# Designing an antibody Fv against a Cytophagales response regulator

The target is a response regulator from Cytophagales, possibly just one domain of it.

Target sequence: MLDKPFKVFLVDDDPFCRQLMEQAIRGLDFQDVHSFDNGAACLDALIDEPDIIFLDQMMGSVSGTDALKAIKRFNPDIYVVLVSGQQQVQVAVDSLKYGAFDYVVKDEQLLDRITAVLTKIGQVQELLASRQKTKSKFLSLFSL

Starting heavy (HC) and light (LC) chains, each numbered sequentially: VH: EVQLVESGGGLVQPGKSLKLSCEASGFIFSDYEMHWVRQAPGRGLESVAYINRDGSSTKYADAVKGRFTVSRDNAKNLLFLQMNILKSEDTAMYYCARLNPLAGYWGQGTMVTVSS VL: DIQMTQSPSSLPASLGDRVTINCQASQDIGHDINWYQQKPGKAPKLLIYYGFLLEDGVPSRFSGSGSGRDSSFTISSLESEDIGSYYCQQNKNDLVTFGPGTKLEIK

Structure prediction before any mutation:
Amino acid sequence: MLDKPFKVFLVDDDPFCRQLMEQAIRGLDFQDVHSFDNGAACLDALIDEPDIIFLDQMMGSVSGTDALKAIKRFNPDIYVVLVSGQQQVQVAVDSLKYGAFDYVVKDEQLLDRITAVLTKIGQVQELLASRQKTKSKFLSLFSL
Amino acid sequence: EVQLVESGGGLVQPGKSLKLSCEASGFIFSDYEMHWVRQAPGRGLESVAYINRDGSSTKYADAVKGRFTVSRDNAKNLLFLQMNILKSEDTAMYYCARLNPLAGYWGQGTMVTVSS
Amino acid sequence: DIQMTQSPSSLPASLGDRVTINCQASQDIGHDINWYQQKPGKAPKLLIYYGFLLEDGVPSRFSGSGSGRDSSFTISSLESEDIGSYYCQQNKNDLVTFGPGTKLEIK
Repeated sequence: MLDKPFKVFLVDDDPFCRQLMEQAIRGLDFQDVHSFDNGAACLDALIDEPDIIFLDQMMGSVSGTDALKAIKRFNPDIYVVLVSGQQQVQVAVDSLKYGAFDYVVKDEQLLDRITAVLTKIGQVQELLASRQKTKSKFLSLFSL
Repeated sequence: EVQLVESGGGLVQPGKSLKLSCEASGFIFSDYEMHWVRQAPGRGLESVAYINRDGSSTKYADAVKGRFTVSRDNAKNLLFLQMNILKSEDTAMYYCARLNPLAGYWGQGTMVTVSS
Repeated sequence: DIQMTQSPSSLPASLGDRVTINCQASQDIGHDINWYQQKPGKAPKLLIYYGFLLEDGVPSRFSGSGSGRDSSFTISSLESEDIGSYYCQQNKNDLVTFGPGTKLEIK
């Protein structure tokens, strides 16, 4: 039984990509979605305790990799998914170094990749909930 | 790891020119704005120049406007500072830096001495 | 241009002291301030970013606080390795600016 919906932050300075991703996430029954066009606005909003952040690599003067580092420093329990317009080994390596949950390329399969990553997060929450004998709030959004 | 390596410093006479280079590695250079910062011997840090990710926008400290030009070659991971009409006041250690509100990475610096 | 001031310019202190360095900007910079330590002959090293976040590998005795125009940097218990110069730096504008520095000396 879901007691509280997951709070999702979406950070991307491209308004078209931001709208596309937001619609996809809401289409998967995430109702508590907040979007930001820059990393500073996202950092200032972390007091609102998001569960998941989709974070674009290319955000003005601040990279997604730099923002990832700051977010995990603030709260290591937040699932951060780094989203990049090109497949780059160095971005993937840096994302692992700073504790990203996953790294996703912006290509024609972006919406499928978002779905897969949210499913992976749900599986992790289910595993954690089984050790404490509680249902994962995340998997209730998908499996009912 | 982020690495920035400056080169091109040296002894130069007043009124002459010098071009500094900075080679970047360990990050996607074209994703980042870049800076030149200098420090005269025994003095504080002074910003010199800023360049955005694609090189389309640049900013300069008042002391160097019209004399210095910052540029970048993203294909080669290089940042440049062309210094014209050098003055004794330009004598400093010059640092290549990747700066933003969430990061501060610096090279070791290259020394420029302007003396007759 | 955003002008930065910094006080004190020189700070003699004893081991174990609590040390505070203040920085003031000419306009509101939010949390867009970084703090650096510089050892003689070395490049600056980032300690605190975004006003209060601790860089990886930096001891927890270092901290930052404040926002807007007024920011501060604190060492809770001074150690001998903390000798050096300290600079605040605004990141609000494209062309960054630095405080004039504080030279921290033991005794």

All structures and outcomes here come from computed predictions, not measurements.

## Round 1

Problem: Does HC Y32->N improve the predicted fit with the target?

Solution: Yes, predicted binding improves, and the edit is carried forward. In CDR-H1, Y32 rests against target S63 and hydrogen-bonds to it, whereas the smaller asparagine only grazes target S63 and D66. HC R53 also loses its hydrogen bond to the target G60 backbone. These losses do not explain the gain.

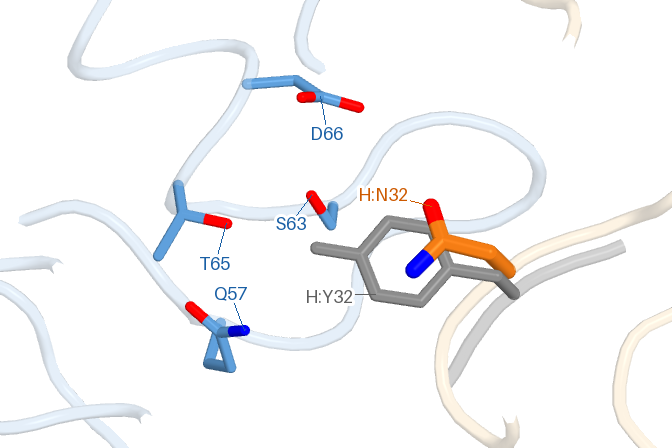
HC Y32->N near target S63 and D66, with the old side chain gray, the new one orange and target residues blue. These views use one predicted model apiece and draw its polar contacts as dashes; the description keeps to bonds found in a majority of the models.

## Round 2

Problem: Is the LC L53->Y variant likely to gain or lose affinity?

Solution: It is predicted to lose a great deal, so leucine stays. In CDR-L2, L53 lies against target A70, while tyrosine meets target F74 instead. HC R53 recovers its bond to the target G60 backbone, to little avail. A compact aliphatic side chain may suit the surface around A70 better than a long, rigid ring.

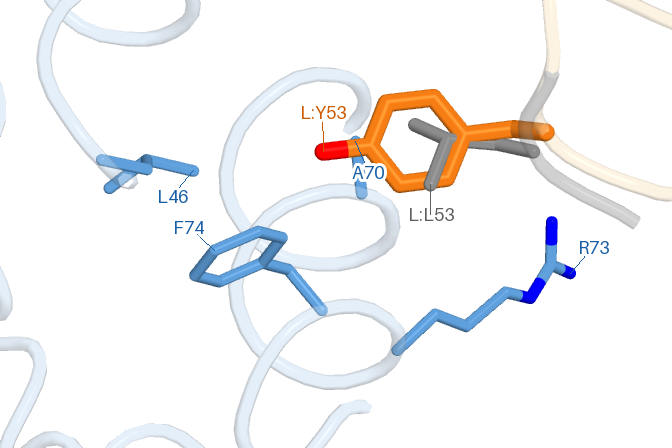
LC L53->Y near target A70, R73 and F74.

## Round 3

Problem: What is your call on HC R98->E: keep, cut or indifferent?

Solution: Cut; predicted binding is far worse. R98, in CDR-H3, forms a salt bridge with target D66, and the variant cannot be reliably placed on the target. Reversing the charge probably turns attraction into repulsion between two carboxylates.

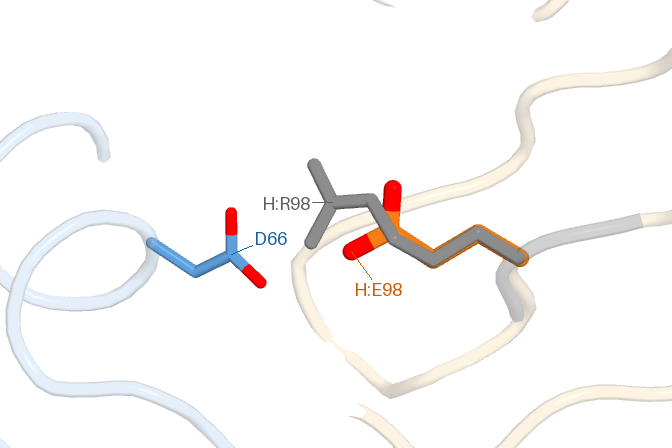
HC R98->E, laid onto the earlier design's pose, beside target D66.

## Round 4

Problem: Do HC G26->S, I28->V and N100->Y, with LC Y49->V, improve the modelled interface?

Solution: No, predicted binding worsens sharply, and no dependable complex emerges. Beforehand, HC G26 brushes target Q90 and HC I28 contacts Q90 and V91, both from CDR-H1. HC N100, in CDR-H3, touches target V62 and hydrogen-bonds to D66, while framework residue LC Y49 covers target A70. Crowding at HC 100 or a gap at LC 49 could be responsible, but no edit is isolated.

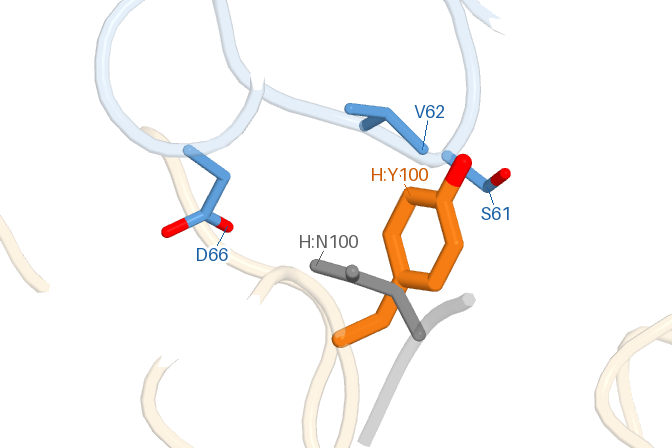
HC N100->Y, laid onto the earlier design's pose, near target S61, V62 and D66.

## Round 5

Problem: Would you expect HC P101->M with L102->A to raise or lower affinity?

Solution: Predicted affinity rises, and both CDR-H3 edits join the best design so far. Proline touches only target V62, but methionine reaches G39, A40 and L43 as well. Alanine gives up leucine's contacts with target L43, V62, A67 and A70, stays against D66, and adds a hydrogen bond from its backbone to K69. LC F52 and L53 both gain contact with target F74.

The hydrophobic bulk effectively moves one position along the loop, which may let the Fv settle more closely. The credit belongs to the pair.

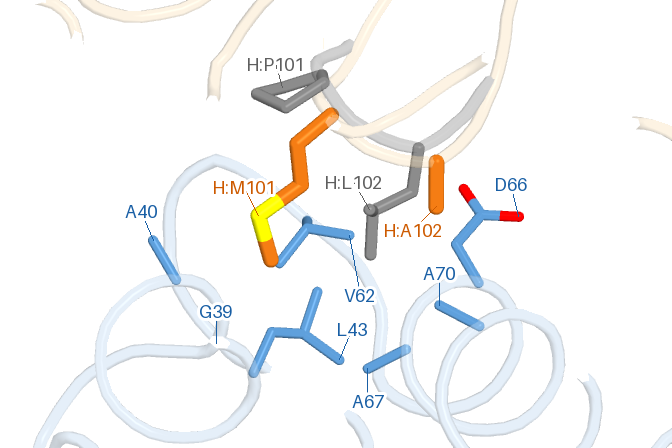
HC P101->M and L102->A near target A40, L43, V62 and D66.

## Round 6

Problem: Should LC Y50->S be kept or cut, or does it make no difference?

Solution: Cut; computed binding falls steeply. Y50, in CDR-L2, leans on target L43 and hydrogen-bonds to D44 and the A40 backbone. With serine, the binding position becomes uncertain. Serine keeps a hydroxyl but probably lacks the reach and surface to do tyrosine's work.

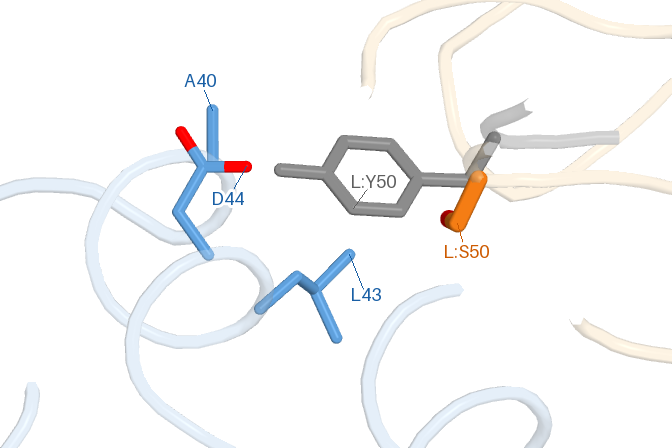
LC Y50->S near target A40, L43 and D44.

## Round 7

Problem: Does LC D32->H give a better predicted match to the target?

Solution: No, predicted binding is about unchanged, and the edit is set aside. In CDR-L1, aspartate only skims target A40, while histidine hydrogen-bonds to target D44, a natural partner for a donor. HC I28 gains contact with target Q88, but HC D31 loses its contact with M58 and HC Y105 its hydrogen bond to K69. The gains and losses may cancel.

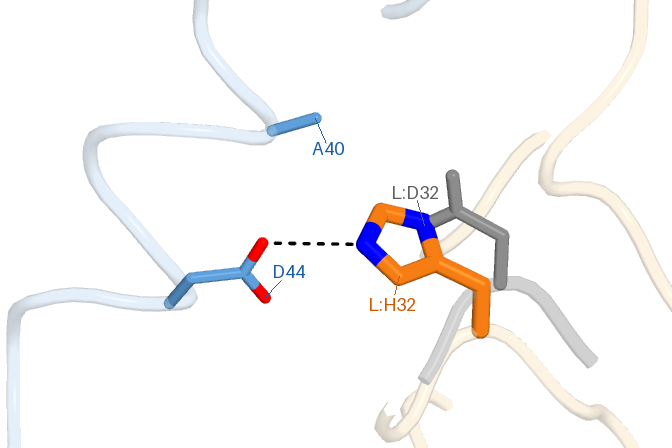
LC D32->H near target A40 and D44.

## Round 8

Problem: Assess whether HC M101->L is likely to gain or lose affinity.

Solution: Likely neither; predicted affinity holds, and methionine stays. Leucine retains the contacts with target A40, L43 and V62, missing only G39. Elsewhere, HC I28 reaches target Q88 and HC R53 bonds to the M59 backbone, while HC Y105 loses its bond to K69. This nonpolar patch seems to accept either hydrophobic side chain.

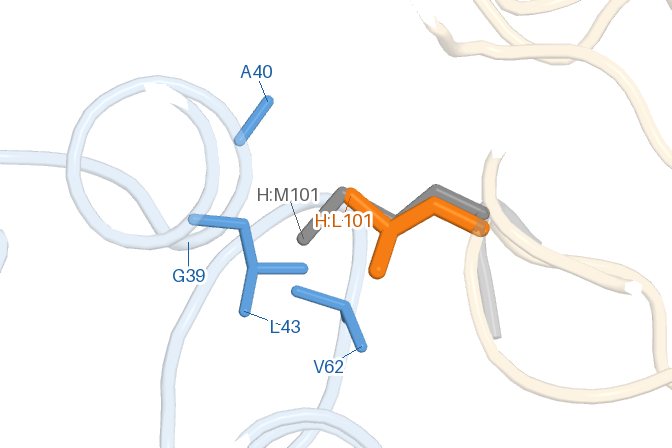
HC M101->L near target G39, A40, L43 and V62.

## Round 9

Problem: Keep, cut or indifferent: HC S57->T and M101->E, with LC F52->R and L53->F?

Solution: Cut; predicted binding is much worse, with no trustworthy placement. HC S57, in CDR-H2, has no steady target contact to lose. HC M101, however, covers the patch around target L43 and V62, LC F52 meets F74, and LC L53 touches A70, R73 and F74. Putting charges against nonpolar surfaces is plausibly costly, and a ring at LC 53 recalls round 2, but the causes cannot be separated.

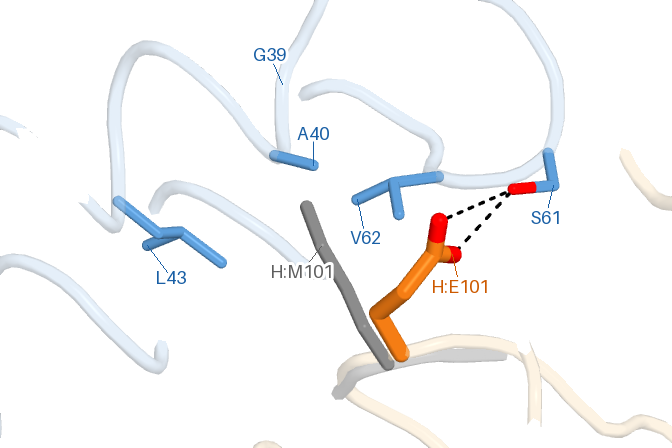
HC M101->E near target A40, L43 and V62.

## Round 10

Problem: Does LC Y50->L improve complementarity in the model?

Solution: No, predicted binding drops heavily, so tyrosine remains. Leucine still contacts target L43 but cannot form the hydrogen bonds to D44 and the A40 backbone. HC M101 also slips away from target G39 and V62, though LC H31 gains a backbone bond to D44. Taken with the serine result, this suggests that LC 50 needs both bulk and a far-reaching polar group.

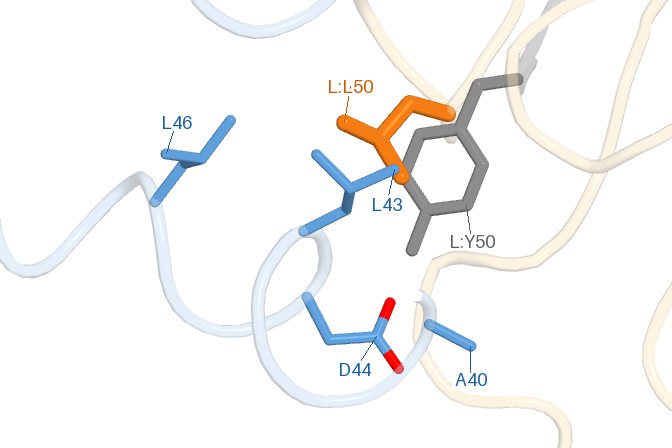
LC Y50->L near target A40, L43 and D44.

## Round 11

Problem: Is LC E55->I likely to strengthen or weaken binding?

Solution: It is predicted to weaken binding greatly and is discarded. E55, in CDR-L2, forms a salt bridge with target K69, and the variant has no convincing bound arrangement. Isoleucine cannot pair with lysine, so the lost charge is the likely cause.

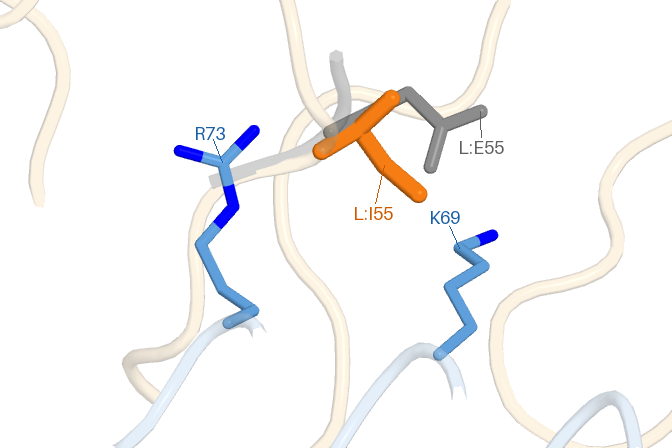
LC E55->I, laid onto the earlier design's pose, near target K69 and R73.

## Round 12

Problem: What is your verdict on HC I28->L with LC G30->S, H31->N and D32->H: keep, cut or indifferent?

Solution: Keep; predicted binding improves, and all four edits go forward. HC 28 trades target Q90 and V91 for Q88. In CDR-L1, S30 grazes target D44 where glycine had no steady contact, and N31 gives up histidine's hydrogen bond to D44. H32, replacing an aspartate that skimmed A40, both presses against D44 and bonds to it.

HC R53 gains packing and a hydrogen bond at target M59, and LC Y50 bonds to the L43 backbone. HC M101 loses target G39, and HC Y105 loses K69. Since LC D32->H alone was neutral, the gain appears to need at least one of its companions.

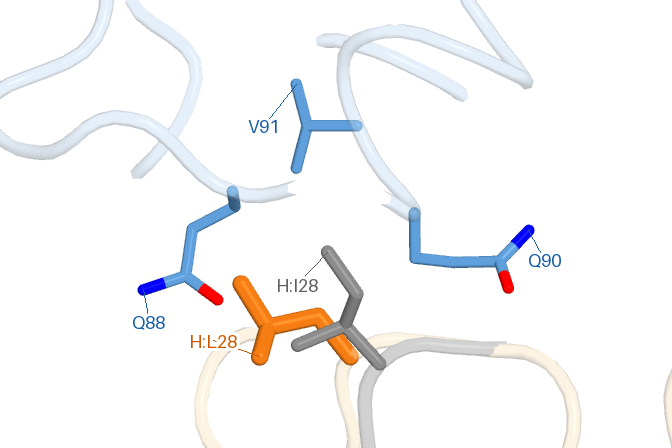
HC I28->L near target Q88, Q90 and V91.

## Round 13

Problem: Do HC N100->S and A102->Y improve the predicted fit?

Solution: No, predicted binding is far poorer, and the complex cannot be modelled with confidence. N100 touches target V62 and hydrogen-bonds to D66, while A102 sits against D66 with its backbone bonded to K69. Serine may fall short of D66, or tyrosine may crowd the helix; either could account for the loss.

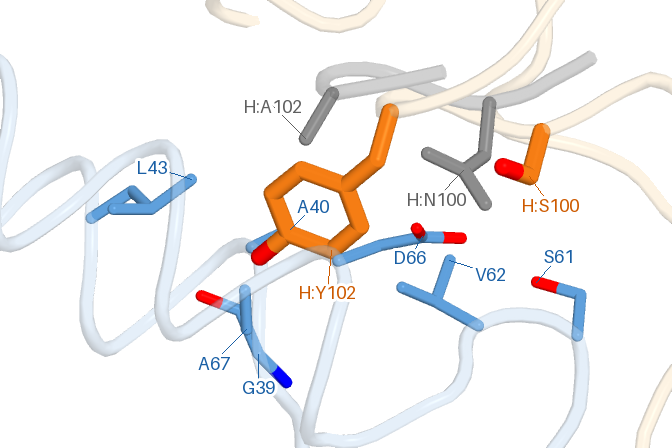
HC N100->S and A102->Y near target V62, D66 and A67.

## Round 14

Problem: Are HC F27->S and N100->M, with LC Y50->M and L54->Q, likely to gain or lose affinity?

Solution: A large loss is predicted, with no reliable placement, so none is retained. Beforehand, HC F27 only brushes target Q90, and LC L54 bonds to target R73 through its backbone. HC N100 and LC Y50 hydrogen-bond to target D66 and D44 respectively, and methionine can replace neither donor. That is a plausible cause, though the four edits are only tested together.

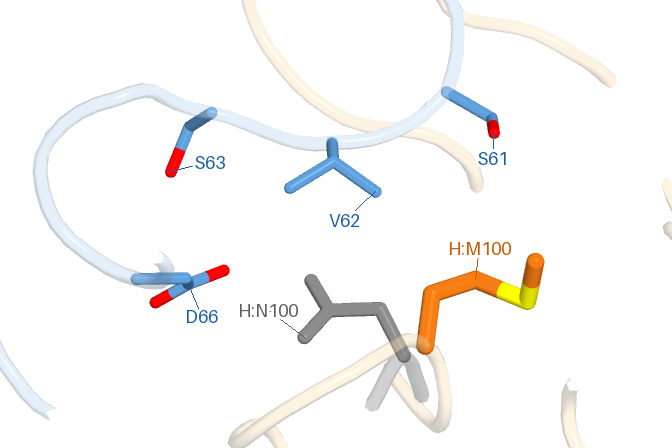
HC N100->M near target V62, S63 and D66.

## What the predictions favor

The best design overall comes from round 12. It carries HC I28->L, Y32->N, P101->M and L102->A, with LC G30->S, H31->N and D32->H. Its predicted binding is far better than at the start, and its modelled interface is moderately confident.

Final sequences: VH: EVQLVESGGGLVQPGKSLKLSCEASGFLFSDNEMHWVRQAPGRGLESVAYINRDGSSTKYADAVKGRFTVSRDNAKNLLFLQMNILKSEDTAMYYCARLNMAAGYWGQGTMVTVSS VL: DIQMTQSPSSLPASLGDRVTINCQASQDISNHINWYQQKPGKAPKLLIYYGFLLEDGVPSRFSGSGSGRDSSFTISSLESEDIGSYYCQQNKNDLVTFGPGTKLEIK

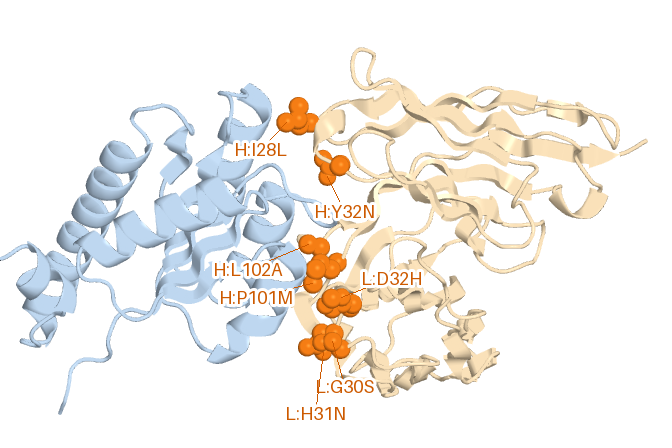
The whole final complex, with the target pale blue, the binder pale orange and side chains that differ from the start as orange spheres.

The predictions favor complementary charges along one target helix: HC R98 opposite D66, LC E55 opposite K69 and, though never varied, LC D56 opposite R73. HC N100 adds a hydrogen bond to D66, but its importance is less certain because it only changes alongside other edits.

Target A40, L43 and V62 suit methionine or leucine at HC 101, with a small alanine at HC 102. Target L43 and D44 favor tyrosine at LC 50, with histidine at LC 32 as a compatible extra donor. Around target A70 and F74, leucine at LC 53 is preferred to tyrosine.

The predictions argue against reversing the charge at HC 98, removing it at LC 55, or keeping only the polar or only the hydrophobic character of LC Y50. More tentatively, they discourage charged side chains against the nonpolar patches.